# Side-chain changes in a nanobody against a DUF4440 domain-containing protein

Target, a DUF4440 domain-containing protein: MRIDDPAVIAEARAVFDRYEAALMANRTEELDAIFWADPRTVRFGITEILYGHDAIRAFRAGVKSYAQRVQKRVQITAFGPDVVATHLEYERVGTGLIGRETKIMARIPGEGWRVVSAHVSLLAGVDPGRQERPAGGKP

Starting nanobody, numbered sequentially along the chain: QLQLVESGGGLVQAGGSMRLSCAASGSISGYLLGWHRQAPGKQRELVAAIFGGYTNYDDSVKGRFTISRDNTKNTVYLQMNSLKVEDTAVYYCARLSLSDVVGEDYWGQGTQVTVSS

Folding the sequences together gives this model.
Amino acid sequence: MRIDDPAVIAEARAVFDRYEAALMANRTEELDAIFWADPRTVRFGITEILYGHDAIRAFRAGVKSYAQRVQKRVQITAFGPDVVATHLEYERVGTGLIGRETKIMARIPGEGWRVVSAHVSLLAGVDPGRQERPAGGKP
Amino acid sequence: QLQLVESGGGLVQAGGSMRLSCAASGSISGYLLGWHRQAPGKQRELVAAIFGGYTNYDDSVKGRFTISRDNTKNTVYLQMNSLKVEDTAVYYCARLSLSDVVGEDYWGQGTQVTVSS
Repeated sequence: MRIDDPAVIAEARAVFDRYEAALMANRTEELDAIFWADPRTVRFGITEILYGHDAIRAFRAGVKSYAQRVQKRVQITAFGPDVVATHLEYERVGTGLIGRETKIMARIPGEGWRVVSAHVSLLAGVDPGRQERPAGGKP
Repeated sequence: QLQLVESGGGLVQAGGSMRLSCAASGSISGYLLGWHRQAPGKQRELVAAIFGGYTNYDDSVKGRFTISRDNTKNTVYLQMNSLKVEDTAVYYCARLSLSDVVGEDYWGQGTQVTVSS
């Protein structure tokens, strides 16, 4: 298995960037198209559990806009020609809140790259300047 | 609509202390609460946040500022010690959304804190 093939990374980066632009502009149809149109697609949002593309589409149809965010760190890792993991740290603009987003993308036969799984969490209650331990876990 | 009203600001000498209060017109229990500040010509920045038993502080205020809350009074506090001229700003109380969907953040109108040398 070839890891981090530069061509695969470049393709994945393009999809990752297209997703971010669509999200910040709430281009709902593009967001739906980037996600795999299949009942096995999963999105765990900060406050949502969404099994299947239909559930994800229904959720997005009710969204007027998403909170603006700045990307702090992006890591993209390719496992062979057809599977990529992306890891994003972001800051929600105006709040200082740090979010974490993992996506799994797969090259779907006849379709191209699609997001097949996404997990988003907010880093609540952890001091960003001390992102090592809560007080009760003193070293 | 939820209303947040800050109080306790004013003029203070560098090295001094001040306590800000934020009275909410509704429940703050179970919500993410924050203090932010905006100096002239700068973007509003997070100073401190509290959710459950966990707190979050900007690096510039760690060890000097303490966020706390009293859920029975629907009030959020910011204790500010060892104040510096750089702490001069308008301070805003917020009840912040956990969701990434816009429309659930509430902000107070702000209270001025001025630190003189």

All structures and outcomes here are predictions rather than measurements, and real binding may differ.

1. Leu32Phe in CDR1 and Leu96Asp in CDR3 were predicted to destabilize the complex greatly. Both leucines had rested against target Leu97, and binder Leu96 also against target Thr95. The variant could not be placed reliably on the target. Burying a charge at 96 was a plausible cause, though the larger ring at 32 may have contributed. The starting design remained the template, the best design so far.

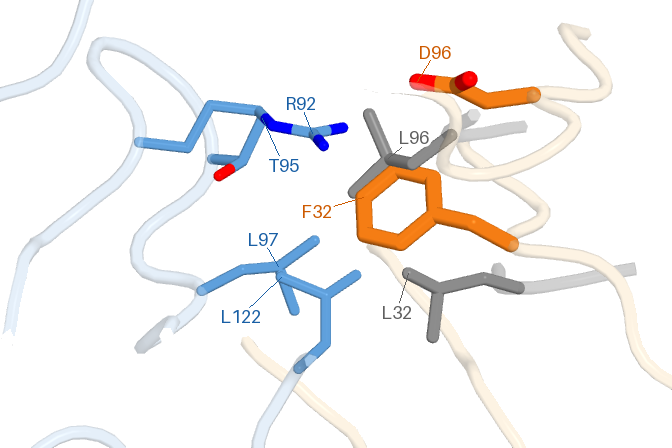
Leu32Phe and Leu96Asp with target Thr95 and Leu97; old side chains are gray, new ones orange and target residues blue. The close-ups each come from a single predicted structure, whose polar contacts are dashed; a bond that most other predictions lack is treated as absent in the text.

2. Tyr54His and Asn56Trp, both in CDR2, were predicted to be harmless but no improvement. The binder shifted: His54 only grazed target Gly125, where tyrosine had packed, and position 56 moved from target Val126 to Ala124. The contacts seemed to be an even trade, and the template was kept.

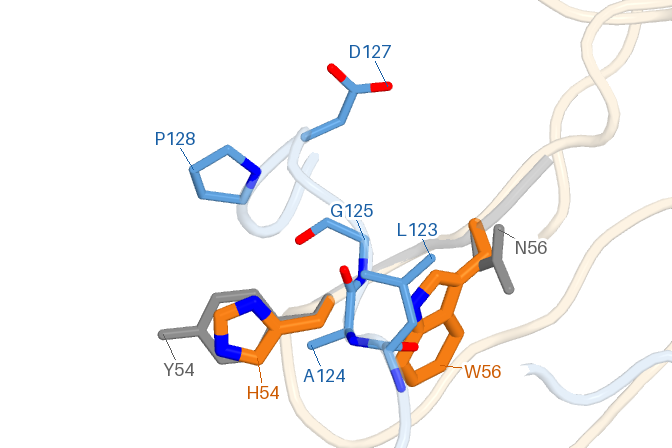
Tyr54His and Asn56Trp with target Ala124, Gly125 and Pro128, the old binder overlaid on the new pose.

3. Tyr54Ser in CDR2 and Leu98Tyr in CDR3 were predicted to stabilize the complex. The small serine stayed against target Gly125 and hydrogen-bonded to its backbone. Tyr98 kept the main-chain bond to target Arg92 and added packing against target Ile46, Thr47 and Leu122, a largely nonpolar patch suited to a ring. Either change could explain the gain, and both entered the template.

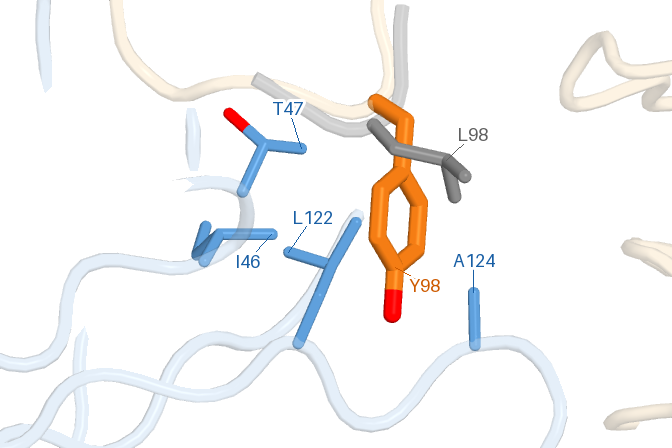
Leu98Tyr with target Ile46, Thr47 and Leu122.

4. With Asn56Arg in CDR2 and Gly103Val in CDR3, the nanobody was more likely to bind, by the model. Arg56, like the asparagine, only brushed the target around Ala124. Val103 packed against target Ala67, where glycine had made no lasting contact. This may have outweighed binder Val102 losing its hold on target Ser65 and Tyr66, but the changes were not tested apart. Both were carried forward.

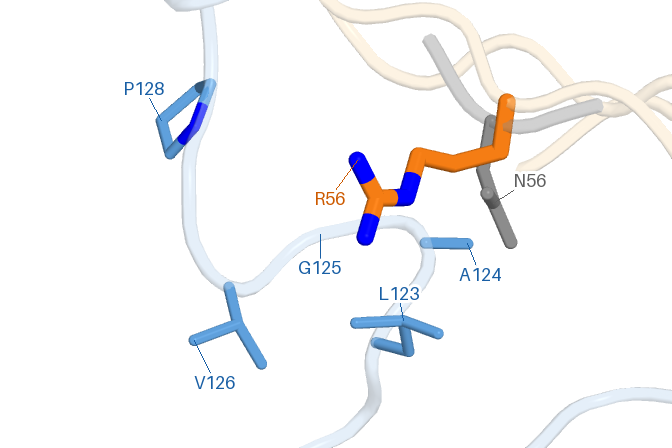
Asn56Arg with target Leu123, Ala124, Gly125 and Val126.

5. Ser54Arg and Leu96His were predicted to be harmful and were dropped. Arg54 reached target Gly125, which serine no longer touched consistently in this template. His96 kept leucine's contacts with target Thr95 and Leu97, and binder Ser99 gained a hydrogen bond to target Thr47. These contacts did not explain the decline; perhaps histidine was too polar for its site.

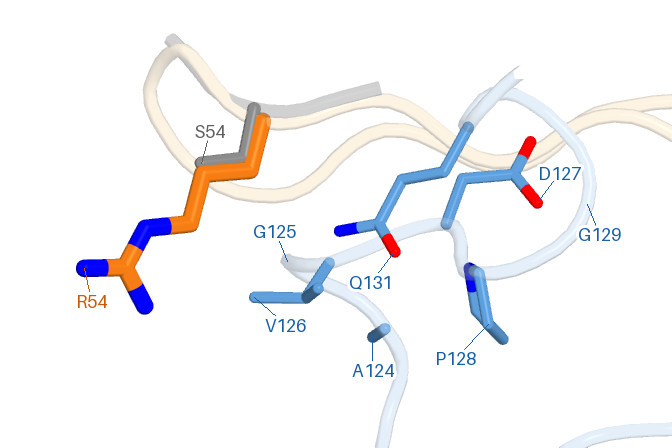
Ser54Arg with target Ala124, Gly125 and Val126.

6. Thr55Ser in CDR2 and Tyr98Gln made binding less likely, by the model. Ser55 gained a main-chain hydrogen bond with target Val126. Gln98 still met target Arg92 and Leu122 but lost target Ile46 and Thr47, suggesting that a flexible amide covered this patch less well than a ring. The template stood.

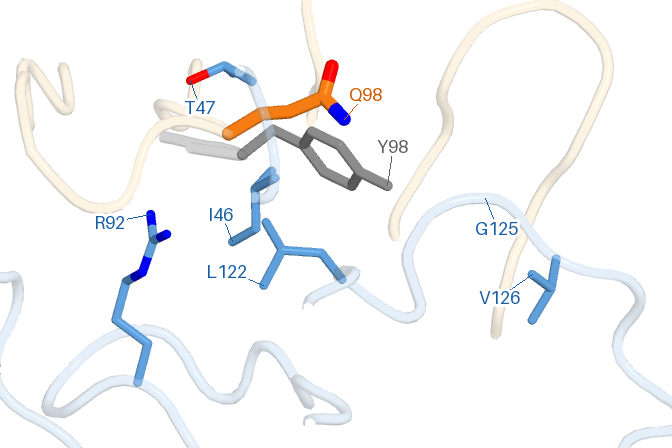
Tyr98Gln with target Ile46, Thr47, Arg92 and Leu122.

7. Arg56Leu, paired with Val101Leu in CDR3, was predicted to destabilize the complex. Position 56 still only skimmed the target, and Leu101 met the same target residues as valine: Phe59, Val63 and Tyr66. The contacts left the cause unclear, though this hydrophobic cluster may fit the shorter valine better. Neither change was kept.

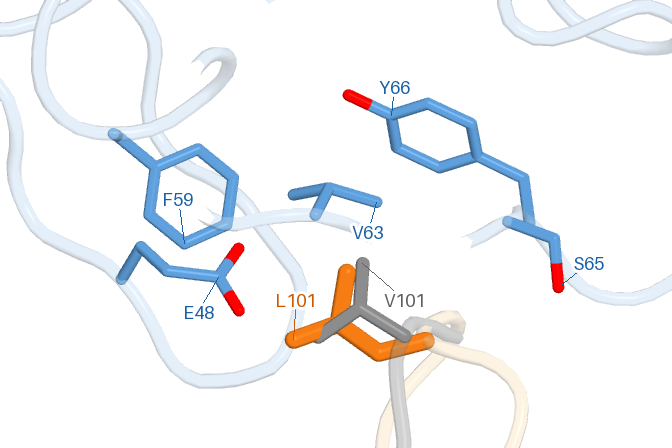
Val101Leu with target Phe59, Val63 and Tyr66.

8. Ser54Leu, Thr55Ser and Ser99Tyr were predicted to be very harmful and were discarded. No dependable arrangement of the complex emerged. Of these positions, only Ser99 in CDR3 had held the target steadily, through a backbone bond to target Arg92. A bulky ring there may have displaced the loop, although the CDR2 changes could not be excluded.

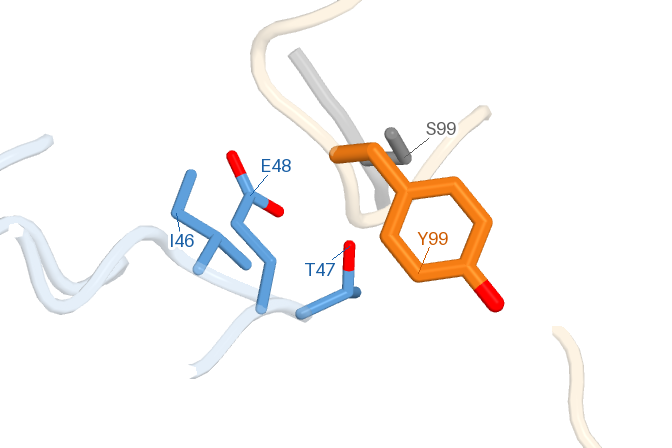
Ser99Tyr with target Ile46, Thr47 and Glu48.

9. The variant carrying Leu96Met, Tyr98Glu and Ser99Asn was far less likely to bind, by the model, and was set aside. Its position on the target was too uncertain to give contacts. Glutamate plausibly suited target Ile46 and Leu122 poorly. The other changes might also have disturbed packing on target Leu97 or the backbone bond to target Arg92.

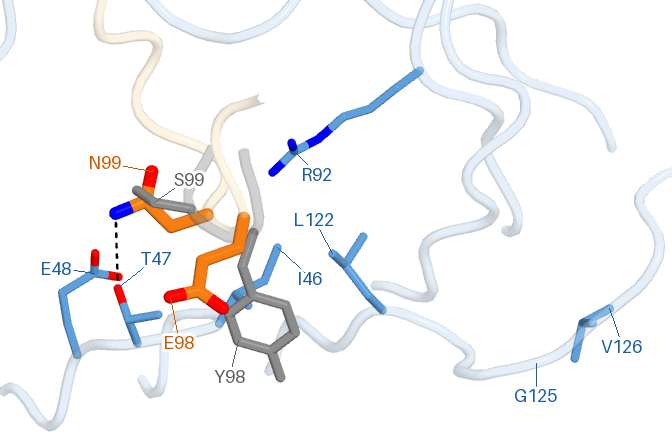
Tyr98Glu and Ser99Asn with target Ile46, Thr47, Arg92 and Leu122.

10. Leu96Val and Ser97Asp, neighbours in CDR3, were predicted to destabilize the complex severely, leaving the template unchanged. The model found no convincing placement. Valine may have been too short to reach target Thr95 and Leu97. Binder Ser97 had bonded to target Arg92 through its backbone, so an acidic side chain there was no guarantee of a salt bridge.

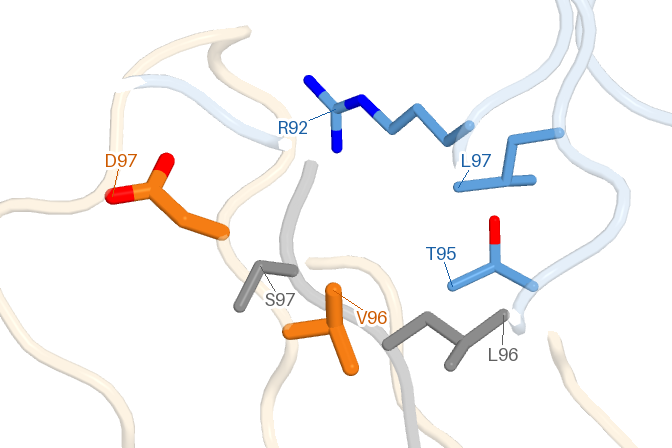
Leu96Val and Ser97Asp with target Arg92, Thr95 and Leu97.

11. Leu96Phe, Val102Asp and Glu104Asp, all in CDR3, were predicted to be helpful. Phe96 offered a larger nonpolar surface to target Thr95 and Leu97. Where Val102 had lacked a stable contact, aspartate hydrogen-bonded to the backbone of target Lys64 and Ser65, while position 104 stayed out of contact. Binder Asp105 gained a salt bridge with target Arg92, and binder Asp100 packed against target Tyr90, although binder Tyr98 lost target Thr47 and Arg92. The new polar links probably outweighed those losses, and this variant became the template.

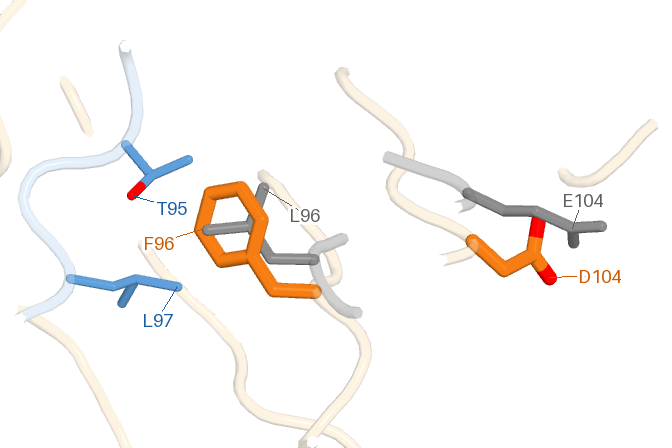
Leu96Phe and Glu104Asp with target Thr95 and Leu97.

12. Phe51Arg in CDR2 and Tyr98Ile left the nanobody less likely to bind, by the model, and were not retained. Arg51 lay against target Ala124 as phenylalanine had. Ile98 touched target Thr47 instead of Ile46 and Leu122, and binder Asp100 stopped packing against target Tyr90. Poorer coverage of the nonpolar patch was a reasonable explanation, as was the new charge beside an alanine.

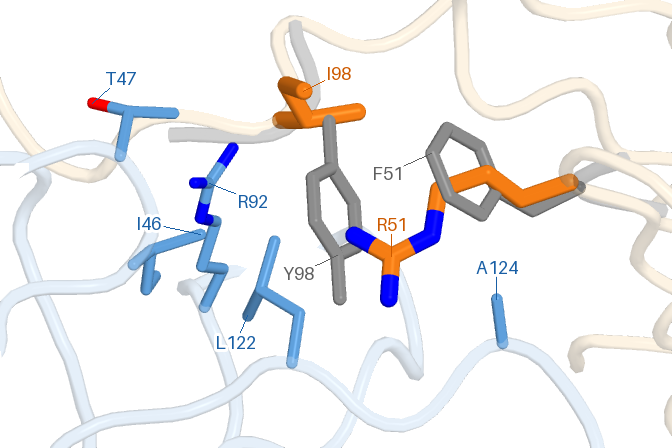
Phe51Arg and Tyr98Ile with target Ile46, Thr47, Leu122 and Ala124.

13. Leu32Gln, Ser54Ala and, in CDR3, Asp100Pro were predicted to be highly harmful. The binder shifted, with Gln32 bonding to the backbone of target Thr95 and Ala54 meeting target Ala124. Pro100 kept the main-chain bond with target Ala67 but could not replace aspartate's hydrogen bond to target Tyr90. Bonds from binder His36 to target Thr95 and from binder Ser99 to target Arg92 also disappeared. New packing elsewhere apparently did not compensate, and the template was kept.

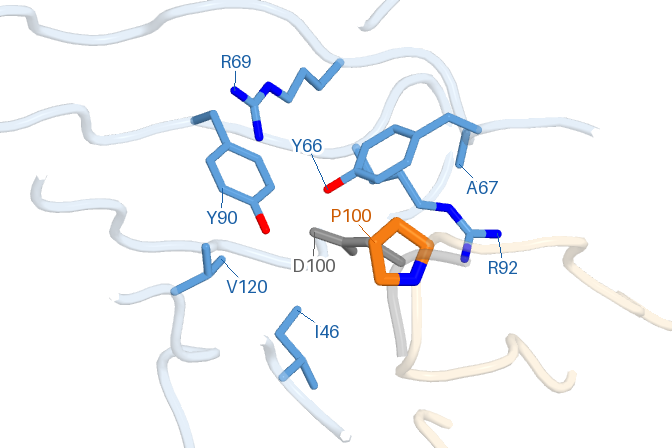
Asp100Pro with target Ile46, Tyr66, Ala67 and Tyr90.

14. Ser54Leu, Thr55Trp and Asp100Trp were predicted to destabilize the complex greatly and were rejected. The binder moved, and both new CDR2 residues made only glancing contact. Trp100 spread over target Ile46, Ala67, Arg69 and Tyr90 but lacked the hydrogen bond to that tyrosine. As with proline, packing seemed a poor substitute for this bond, though position 100 was never changed alone.

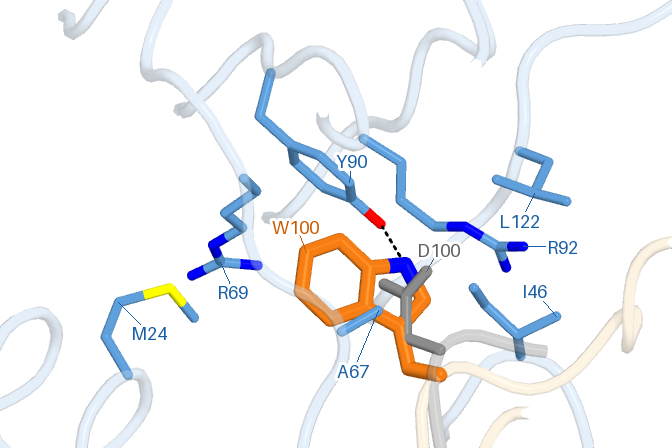
Asp100Trp with target Ile46, Ala67, Arg69 and Tyr90.

15. Gly53Glu in CDR2, with Arg56Met and Tyr98Val, left predicted binding about the same, and the template stayed. Glu53 made no lasting contact. Met56 exchanged arginine's hydrogen bond to the backbone of target Gly96 for packing on target Gly125. Val98 lost target Ile46 and Leu122 but regained the backbone bond to target Arg92, while binder Asp105 lost its salt bridge. Gains may have offset losses, so a ring at 98 did not appear indispensable.

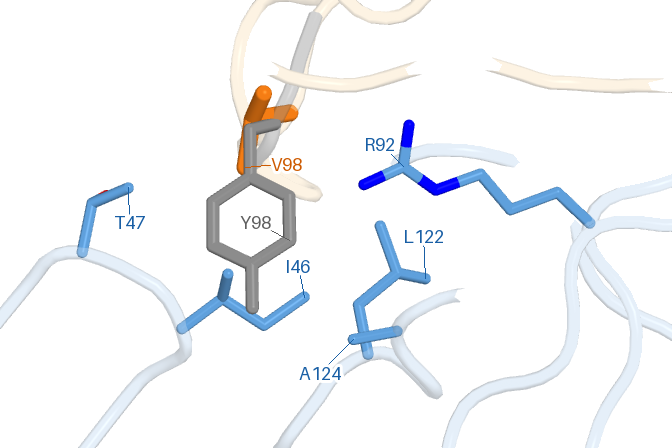
Tyr98Val with target Ile46, Thr47, Arg92 and Leu122.

16. Phe96Leu and Asp102Val, which restored the starting residues, were predicted to be harmful and were not adopted. Leu96 still met target Thr95 and Leu97, but Val102 lost the bonds to target Lys64 and Ser65. The salt bridge from binder Asp105 also went, while binder Tyr98 recovered its earlier contacts. Since binder Asp104 remained, the gain in variant 11 probably came from Phe96, Asp102 or both.

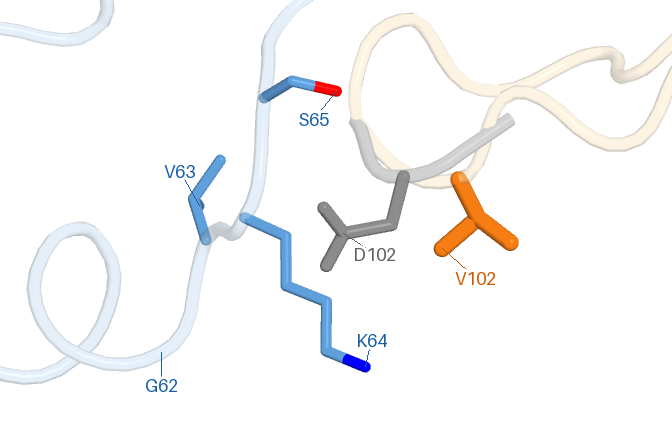
Asp102Val with target Val63, Lys64 and Ser65.

The best design overall was variant 11, which by the model was far more likely to bind than the starting nanobody. It carried Tyr54Ser, Asn56Arg, Leu96Phe, Leu98Tyr, Val102Asp, Gly103Val and Glu104Asp, and its interface was predicted with confidence.

Final sequence: QLQLVESGGGLVQAGGSMRLSCAASGSISGYLLGWHRQAPGKQRELVAAIFGGSTRYDDSVKGRFTISRDNTKNTVYLQMNSLKVEDTAVYYCARFSYSDVDVDDYWGQGTQVTVSS

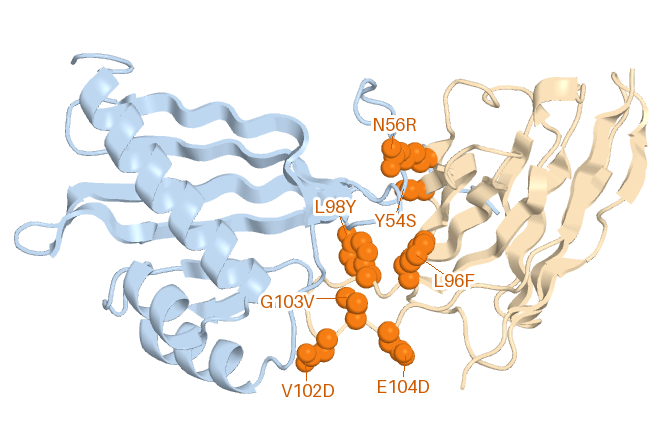
The final complex, with the target pale blue, the binder pale orange and side chains that differ from the start as orange spheres.

The predictions favored an interface carried mainly by CDR3. Its packing came from a large nonpolar residue at binder position 96 against target Thr95 and Leu97, tyrosine at 98 over target Ile46 and Leu122, valine at 101 among target Phe59, Val63 and Tyr66, and valine at 103 on target Ala67. Aspartates supplied polar links, from 100 to target Tyr90, from 102 to the backbone of target Lys64 and Ser65, and from 105 to target Arg92. Small serines at 97 and 99 held that same arginine through their backbones.

Outside CDR3, the favored design kept Leu32 and Phe51 against target Ala124, with framework His36 and Leu46 at target Thr95 and Gly96. Binder Ser54 and Arg56 made contacts that varied between models.

The predictions disfavored variants with polar or shorter residues at 96, larger ones at 97, 99 or 101, glutamine, glutamate or isoleucine at 98, or proline or tryptophan in place of Asp100. Because every variant combined changes, each of these preferences remained an inference.